Substitutions in a nanobody against a Pseudomonas Hpt domain-containing protein

The target was an Hpt domain-containing protein from Pseudomonas, possibly a single domain of it: MAGDIDLTSLEQLSRGDTASLQSLLQDLAASNEQDMARLMQLFTQHDVTGLADLAHRVKGGARIIKAQRLIQACEALESACAGLNSAVLTEAVDGLQQAMEQLEQQLAVNLI

The starting binder was a nanobody (VHH): EVQLVESGGGLVQAGGSLRLSCAASGSIFIILLRRWYRQAPGKQRELVASIFRSGSTEYVDSVKGRFTISRDNAENTLYLQMNSLKPEDTAVYYCWDLIVGPDYGRYWGQGTQVTVSS

Backbone model:
């Protein structure tokens, strides 16, 4: 399903080792939680340049784990940051927040 | 300093109900994510339910249809309504919050005991 995390890619990165998979999932969850916090901080500060930079960086990580919903949300935020419409920007920030929330839950159900 | 305090635990017969509360206090800008975890004797702490800043909720399969997570944002209070309780639900229940204040952080409550007798 588009936007879902690709567990096959994660299992390959862990080489099938359960302990390594758990460590990778923990690192992804910690990074995702930090990014969620930073998204809200940048939006509250009206830091449009910071928002574009965050979206670009998060998109890079999302491509590695093939998180399609997250990739699409990051692209929408990058596009919104290039524009002048504050309503479009708010919608893109909300969309990225929701994609990060979905990723967080997917990671949480796979953590011990 | 952020503090989480659970309440509402106790002893209840199987089939009964309890409502847990978790009050968050301190320097809080935004609560990004709130969860209930539980830990039964001799077991690892496990996820029970999540409520996200967006309002979306998620549950583990063993509690779906029986437990409801909710919140009161005006009071920074998290709830867990537990119905149709089973002896297997016996555990210490913890709230967990991801909060932005001066910095962001993950916070645990001290836990509240829930005991379900046969």
């Amino acid at each position: 399903m588009a936007g879902d995390i690709d567990l096959t890619s994660l299992e390959q990165l862990s080489r099938g080792d359960t302990a390594s998979l758990q460590s990778l999932l923990q690192d992804l969850a910690a990074s995702n939680e930090q990014d969620m916090a930073r998204l809200m901080q940048l939006f509250t500060q009206h830091d449009v340049t910071g928002l574009a930079d965050l979206a670009h960086r998060v998109k890079g990580g999302a491509r590695i784990i093939k998180a399609q919903r997250l990739i699409q949300a990051c692209e929408a935020l990058e596009s919104a940051c290039a524009g002048l419409n504050s309503a479009v920007l708010t919608e893109a920030v909300d969309g990225l927040q929701q994609a990060m929330e979905q990723l967080e839950q997917q990671l949480a159900v796979n953590l011990i | 300093e952020v503090q989480l305090v659970e309440s509402g635990g106790g002893l209840v017969q199987a089939g009964g109900s309890l409502r847990l509360s978790c009050a968050a206090s301190g320097s809080i800008f935004i609560i990004l994510l709130r969860r209930w975890y539980r830990q039964a004797p001799g077991k690892q702490r496990e996820l029970v339910a999540s409520i996200f800043r967006s309002g979306s909720t998620e549950y583990v399969d063993s509690v779906k249809g029986r437990f409801t997570i909710s919140r009161d944002n005006a009071e920074n209070t998290l709830y867990l309504q537990m119905n149709s309780l089973k002896p297997e639900d016996t555990a210490v229940y913890y709230c967990w919050d991801l909060i932005v204040g001066p910095d962001y952080g993950r916070y645990w409550g001290q836990g509240t005991q829930v005991t379900v007798s046969s």

The site lay on helices, within target residues 30 to 44 and 94 to 109. It combined nonpolar side chains (Met36, Ala37, Met40, Ala108, Val109) with acidic ones (Glu33, Asp94, Glu101, Glu104) and several glutamines. All three of the nanobody's binding loops, CDR1, CDR2 and CDR3, reached it. Numbering runs sequentially along each chain and follows no antibody scheme.

All structures and binding outcomes here were predicted by computation, and none came from an assay. Each step altered the baseline, the best binder up to that point, and was compared with it.

Step 1 changed Leu32 to Tyr and Leu33 to Ile in CDR1, and Phe52 to Lys in CDR2. Predicted binding was greatly reduced. Leu32 had rested on the target's Met36, Ala37 and Met40, Leu33 on its Glu104, and Phe52 across its Glu101, Glu104 and Gln105. The variant could not be placed reliably, leaving no new contacts to interpret.

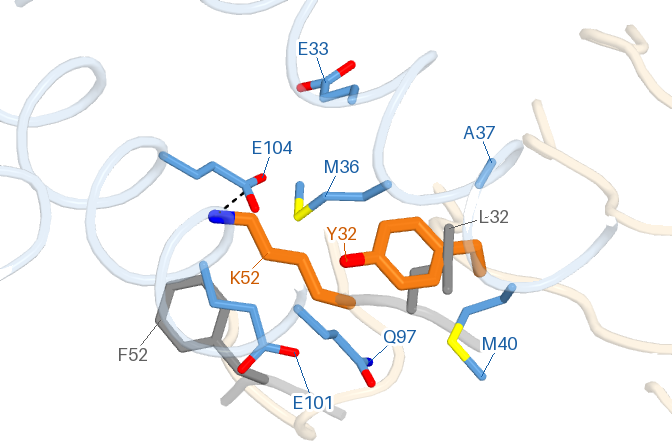
Leu32 to Tyr and Phe52 to Lys near target Met36, Met40, Glu101 and Glu104, with old side chains gray, new ones orange and target residues blue. Throughout, dashed lines are the polar contacts of just the one model drawn; only those that persist from model to model count as bonds in the text.

Step 2 changed Leu32 to Tyr alone. Computed binding went down sharply, and again no dependable complex emerged. This substitution was therefore damaging by itself, perhaps because a large, rigid ring fitted poorly where leucine had met the target's Met36 and Met40.

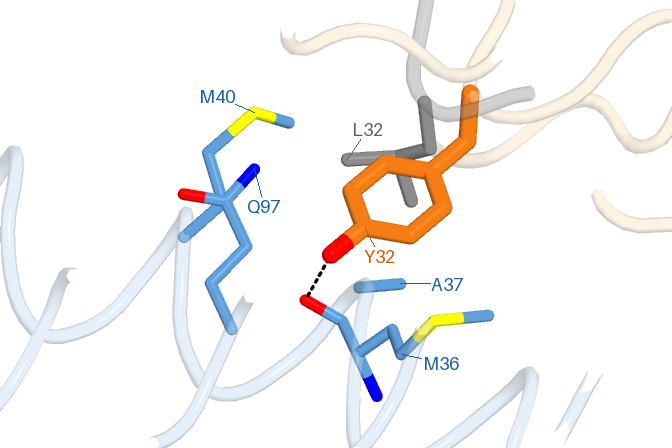
Leu32 to Tyr beside target Met36, Ala37, Met40 and Gln97.

Step 3 changed Ser54 to Arg in CDR2. The variant was predicted to bind more tightly and became the baseline. Serine had hydrogen-bonded to the target's Glu101. Arginine kept a backbone hydrogen bond there, lay along the target's Gln97, Gln98 and Glu101, and formed a salt bridge with its Asp94. Binder Phe29 also gained contact with target Thr44. Either the wider packing or the charge pairing could have helped.

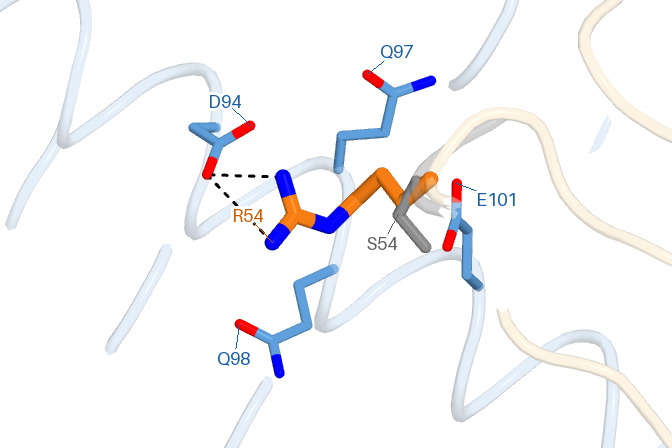
Ser54 to Arg beside target Asp94, Gln97, Gln98 and Glu101.

Step 4 changed Leu33 to Tyr, Arg53 to Ile and Tyr104 to Phe, one in each loop. The variant scored far below the baseline and had no trustworthy placement. Isoleucine could not reproduce Arg53's salt bridge to target Asp94 or its hydrogen bond to target Gln97. However, the added bulk at 33, or the hydroxyl removed near target Gln34 and Ala37, might also have mattered.

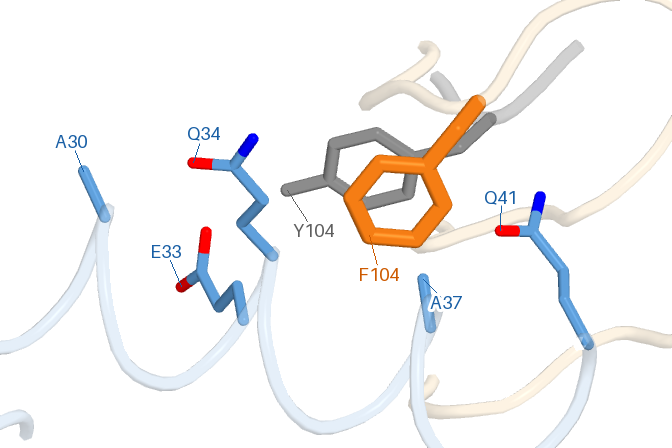
Tyr104 to Phe, overlaid on the earlier pose, near target Gln34, Ala37 and Gln41.

Step 5 changed Phe29 to Asp and Leu32 to Glu in CDR1, and Tyr104 to Thr in CDR3. Predicted binding improved, and all three were carried forward. Asp29 gave up the contact with target Thr44, while Glu32 still lay against target Met36 and Met40, presumably through its methylene groups. Thr104 exchanged tyrosine's packing on target Gln34 and Ala37 for packing and a hydrogen bond with target Gln41. Binder Arg35 gained a salt bridge to target Glu33, and binder Phe52 reached target Met36. No single substitution could be credited.

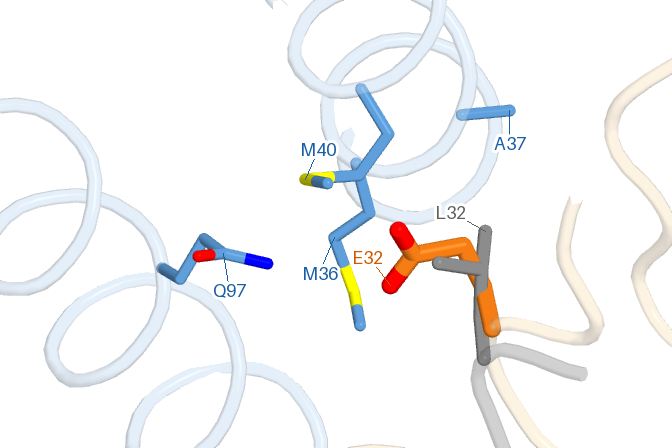
Leu32 to Glu beside target Met36, Ala37 and Met40.

Step 6 changed Leu33 to Ile and Arg35 to Thr in CDR1, and Glu58 to Gln in CDR2. Computed binding fell steeply, leaving no credible bound arrangement. Arg35 had bridged the target's Glu33 and Glu104, which a short, neutral threonine could not do. That likely cost was inseparable from the changes at 33 and 58, which had touched target Glu104 and Val109 respectively.

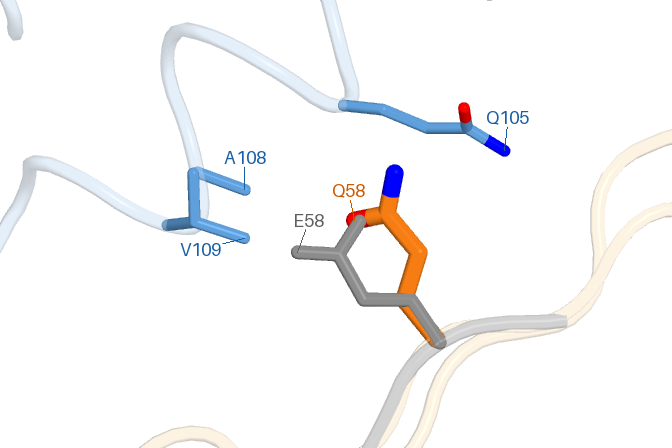
Glu58 to Gln, overlaid on the earlier pose, near target Gln105, Ala108 and Val109.

Step 7 changed Arg54 to Gln in CDR2, and Val100 to Arg and Gly101 to Ser in CDR3. The variant heavily underperformed in silico, and its position was unresolved. Arg54 had paired with target Asp94 and Glu101, Val100 had sat against target Ala37 and Gln41, and Gly101 had grazed that glutamine. Crowding by a long arginine at 100 was one possible cause.

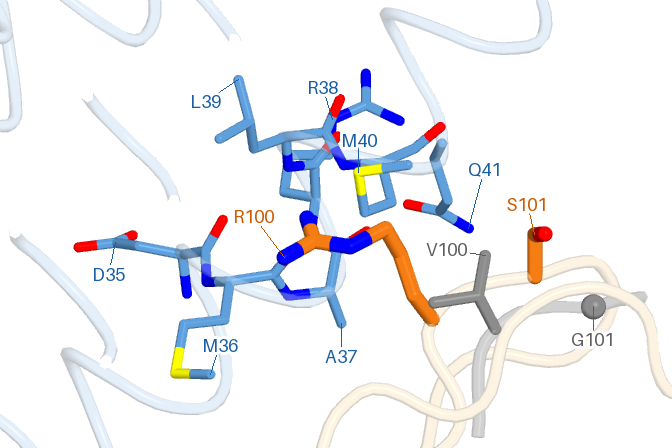
Val100 to Arg and Gly101 to Ser, overlaid on the earlier pose, near target Ala37, Arg38 and Gln41.

Step 8 changed Arg35 to Lys in CDR1, and Thr57 to Val and Glu58 to Leu in CDR2. The variant scored above the baseline and replaced it. Lys35 preserved the salt bridges to target Glu33 and Glu104. Thr57 had only brushed target Gln105, and Val57 had no steady partner. Position 58 moved from target Val109 to Ala108, a natural neighbour for leucine, while binder Glu32 lost contact with target Met40. Removing a negative charge near an acidic surface may have helped, though this was not isolated.

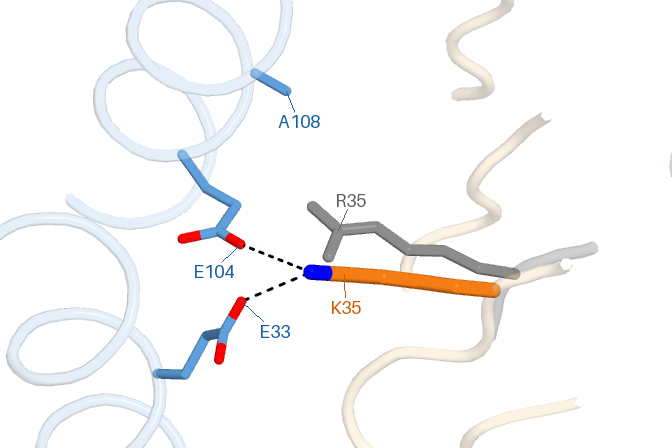
Arg35 to Lys beside target Glu33, Glu104 and Ala108.

Step 9 changed Glu32 to Tyr. The variant was predicted to bind far more weakly. Glutamate had touched target Met36 while sitting near the like charge of target Glu101. Tyrosine removed that repulsion and added contact with target Met40, but binder Arg53 lost its hydrogen bond to target Gln97. Together with step 2, this suggested that the ring disturbed its surroundings.

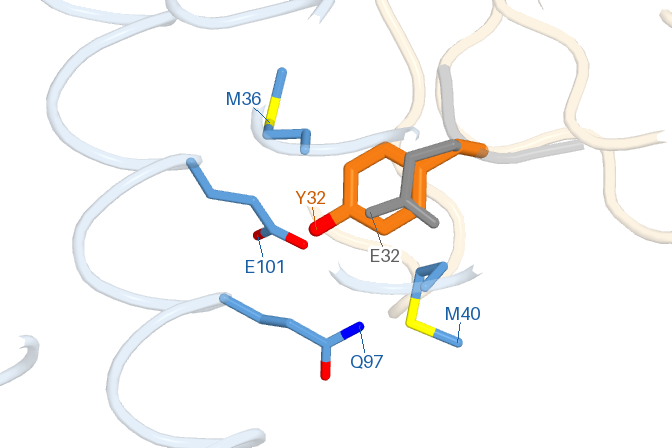
Glu32 to Tyr beside target Met36, Met40, Gln97 and Glu101.

Step 10 changed Leu33 to Phe. Predicted binding was reduced. Leucine had leaned on the target's Glu104, whereas phenylalanine also reached its Glu33 and Met36. The extra contact did not explain the loss, although a ring might have crowded the glutamates that paired with binder Lys35.

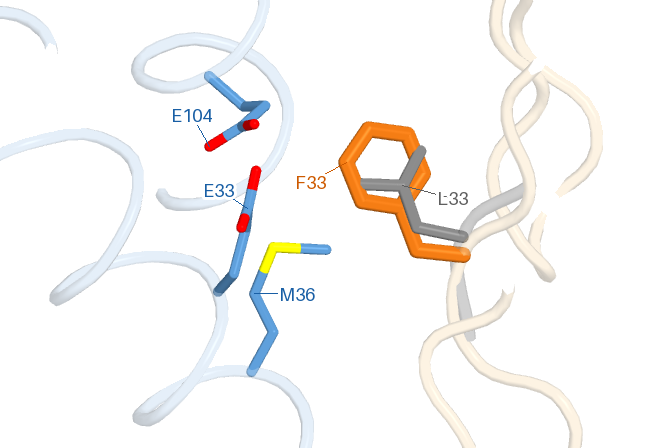
Leu33 to Phe beside target Glu33, Met36 and Glu104.

Step 11 changed Ile30 to Gly and Glu32 to Ile in CDR1, along with Arg54 to Tyr. Computed binding went down by a wide margin. Glycine lost Ile30's contact with target Met40, though Ile32 touched both target methionines. Tyr54 packed broadly and replaced the salt bridge to target Asp94 with a hydrogen bond. Binder Phe52 left target Met36, and binder Arg53 traded its hydrogen bond to target Gln97 for a backbone one to target Glu101. The cause could not be narrowed to one change.

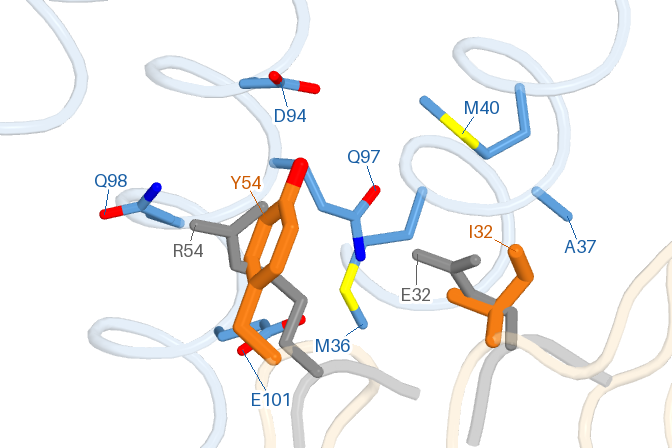
Arg54 to Tyr and Glu32 to Ile near target Met36, Met40, Asp94 and Glu101.

Step 12 changed Phe52 to Leu. The variant scored far below the baseline, with no reliable docking position. Phenylalanine had spanned the target's Met36, Glu101, Glu104 and Gln105. Since leucine is also hydrophobic, the broad, flat face of the ring was probably what mattered.

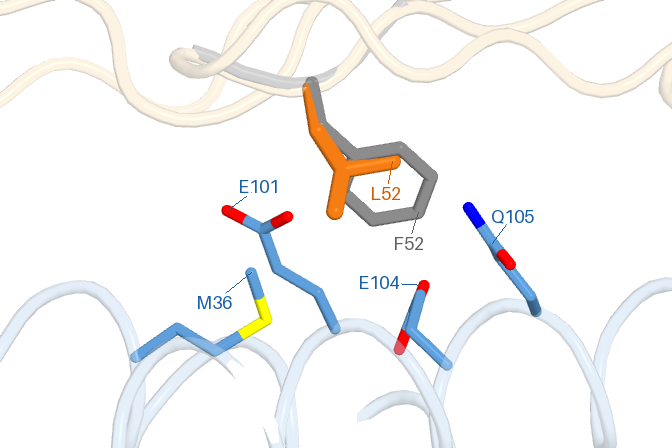
Phe52 to Leu, overlaid on the earlier pose, near target Met36, Glu101, Glu104 and Gln105.

Step 13 changed Glu32 to Leu, Arg54 to Ser and Thr104 to Glu. The variant was predicted to bind more weakly. Leu32 and Ser54 recovered their original contacts, giving up the salt bridge to target Asp94. The new glutamate touched target Ala37 and kept the hydrogen bond to target Gln41. Binder Phe52, Ser56 and Leu98 lost interactions with target Met36, Gln105 and Ala37 respectively, so the cost may have been spread across the interface.

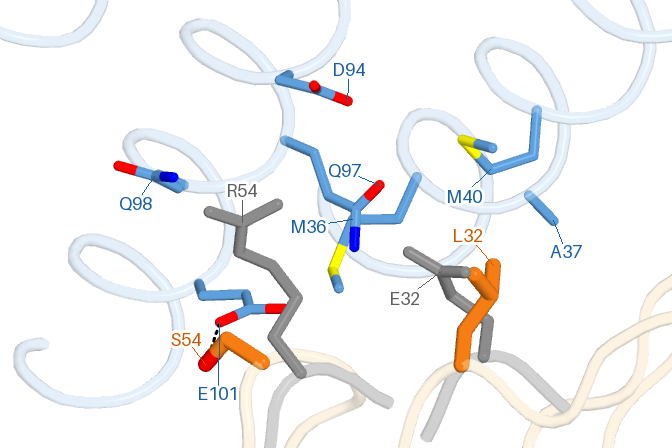
Glu32 to Leu and Arg54 to Ser near target Met36, Met40, Asp94 and Glu101.

Step 14 changed Ile30 to Pro, Arg53 to Lys and Arg54 to Met. Predicted binding was much reduced, and the complex was poorly defined. The old side chains had engaged target Met40, Gln97 and Asp94, among others. Proline might have distorted CDR1, or lysine might have missed Arg53's hydrogen bond, but neither was tested alone.

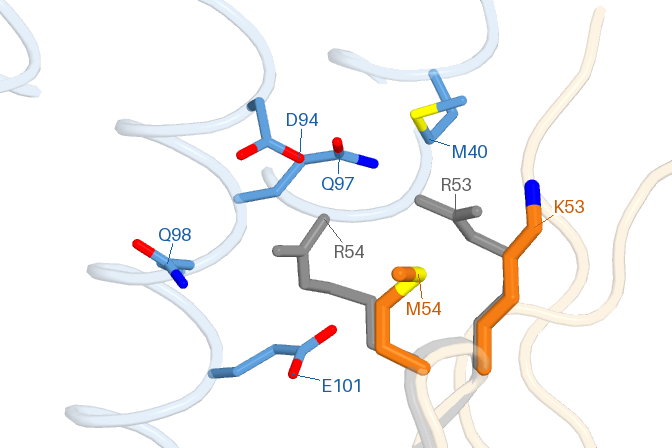
Arg54 to Met and Arg53 to Lys, overlaid on the earlier pose, near target Asp94, Gln97 and Glu101.

Step 15 changed Thr104 to Arg. Computed binding dropped sharply. Threonine's hydrogen bond to target Gln41 gave way to a glancing contact, and binder Ser56 lost its hydrogen bond to target Gln105. A long, positive side chain apparently suited this spot poorly, despite the acidic residues elsewhere in the site.

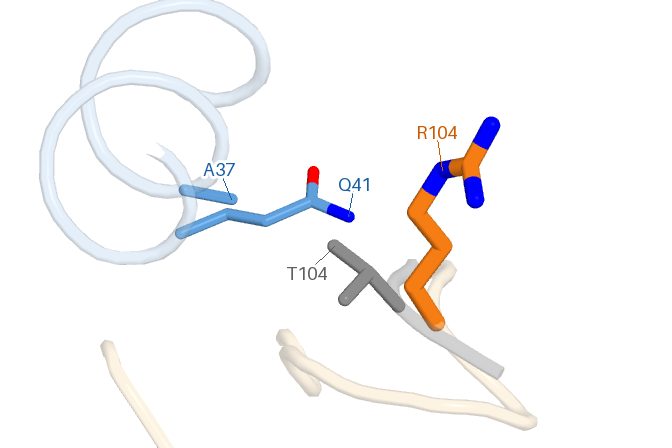
Thr104 to Arg beside target Ala37 and Gln41.

Step 16 changed Phe52 to Ala and Arg54 to His in CDR2, and Arg106 to Ser in CDR3. The variant greatly underperformed in silico. Ala52 touched only target Glu101, His54 hydrogen-bonded to target Asp94 and Glu101, and Ser106 lost arginine's hold on target Ala30 and Glu33. The binder shifted, shedding further interactions with target Met36, Gln97 and Gln41. Step 12 made the missing ring a likely contributor.

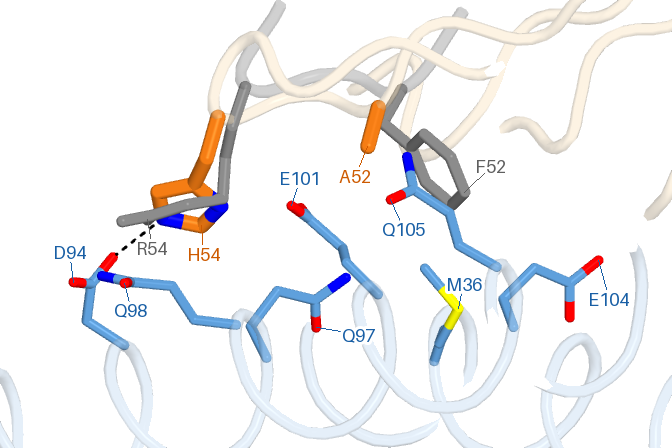
Arg54 to His and Phe52 to Ala near target Met36, Asp94, Glu101 and Gln105.

Step 17 changed Arg54 to Leu. Predicted binding was essentially unchanged, and arginine stayed. Leucine lost the salt bridge to target Asp94 but lay along target Gln97, Gln98 and Glu101, with a backbone hydrogen bond to that glutamate. Binder Glu32, Arg53 and Thr104 gained packing, while Phe52 left target Met36. Arginine's advantage over serine may thus have owed more to packing than to charge.

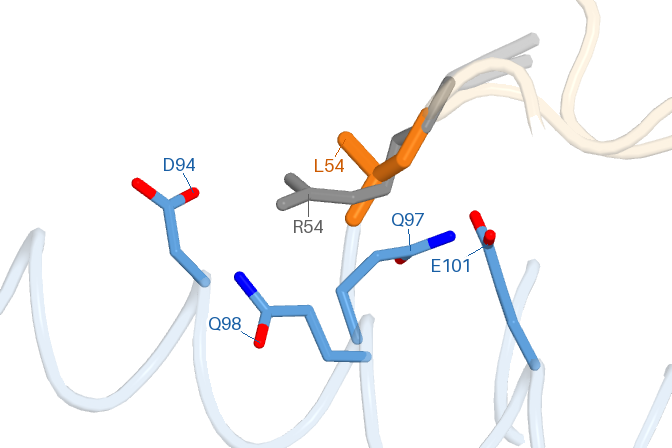
Arg54 to Leu beside target Asp94, Gln97, Gln98 and Glu101.

Step 18 changed Ser56 to Arg and Leu58 to Gly in CDR2, along with Arg106 to Ser. The variant scored about level with the baseline and was not adopted. Arg56 replaced a hydrogen bond to target Gln105 with packing there and a salt bridge to target Glu101. Gly58 lost contact with target Ala108, and Ser106 had no steady partner. Binder Val57 gained a backbone hydrogen bond to target Gln105, and Arg54 reached target Gln97, so gains and losses may have cancelled.

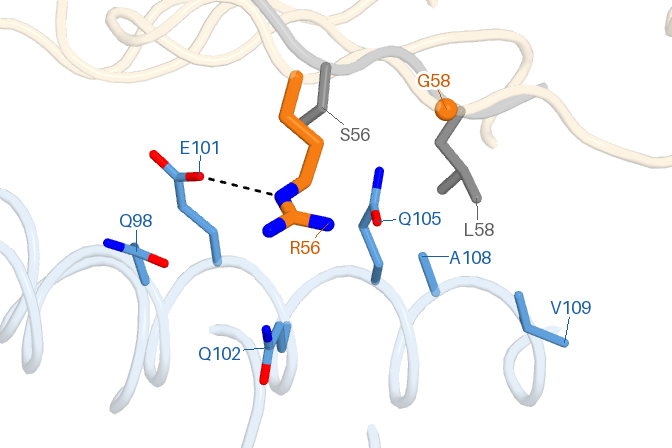
Ser56 to Arg and Leu58 to Gly near target Glu101, Gln105 and Ala108.

Step 19 changed Thr104 to Ser. Computed binding held roughly steady, and threonine was retained. Serine only skimmed target Gln41, where threonine had made a hydrogen bond. That bond therefore seemed dispensable, and the loss in step 15 more likely reflected arginine's size or charge.

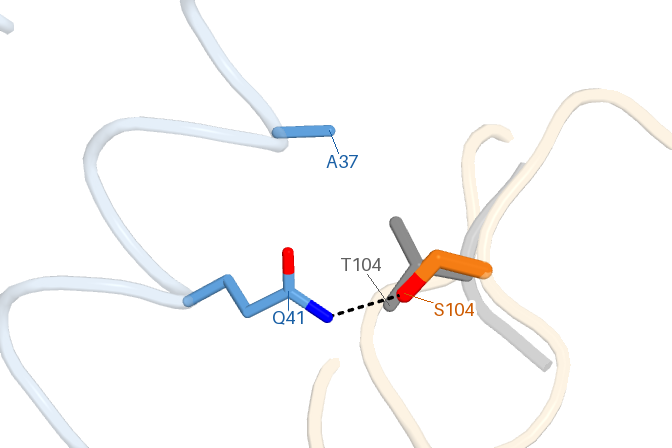
Thr104 to Ser beside target Ala37 and Gln41.

The best design overall came from step 8: EVQLVESGGGLVQAGGSLRLSCAASGSIDIIELRKWYRQAPGKQRELVASIFRRGSVLYVDSVKGRFTISRDNAENTLYLQMNSLKPEDTAVYYCWDLIVGPDTGRYWGQGTQVTVSS

It carried Phe29 to Asp, Leu32 to Glu, Arg35 to Lys, Ser54 to Arg, Thr57 to Val, Glu58 to Leu and Tyr104 to Thr. It was predicted to bind far more tightly than the starting nanobody, with a confidently modelled interface.

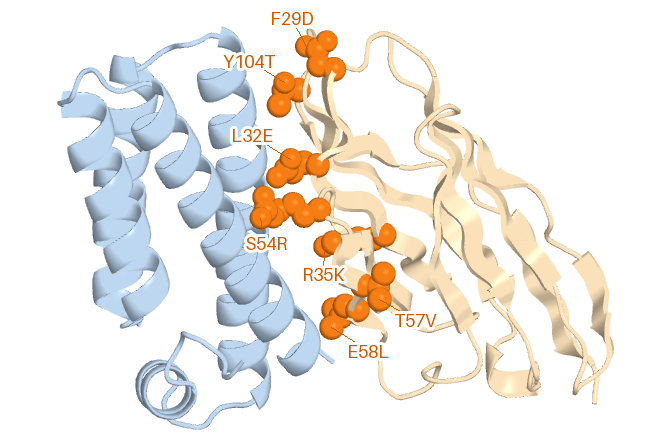
The final complex, with the target pale blue, the binder pale orange and side chains differing from the start as orange spheres.

The predictions favored an interface built around binder Phe52, whose ring covered target Met36, Glu101, Glu104 and Gln105. At binder position 54 they favored enough side chain to pack along target Gln98 and Glu101, with arginine and leucine doing similarly well. They preferred leucine to phenylalanine at 33, and a small threonine or serine to arginine at 104. Binder Glu32 and Leu58 belonged to favored combinations, without separate proof of their worth.

Every baseline also kept a positive residue at 35 facing the target's glutamates, Arg53 near target Gln97, and nonpolar Ile30, Leu98 and Val100, which in the best design lined the target helix from Glu33 to Gln41. None of these was tested alone, and binder Arg106 could be given up when other changes accompanied it. The predictions most clearly disfavored tyrosine at 32, arginine at 104 and loss of the ring at 52, and extra contact was no guarantee of tighter predicted binding.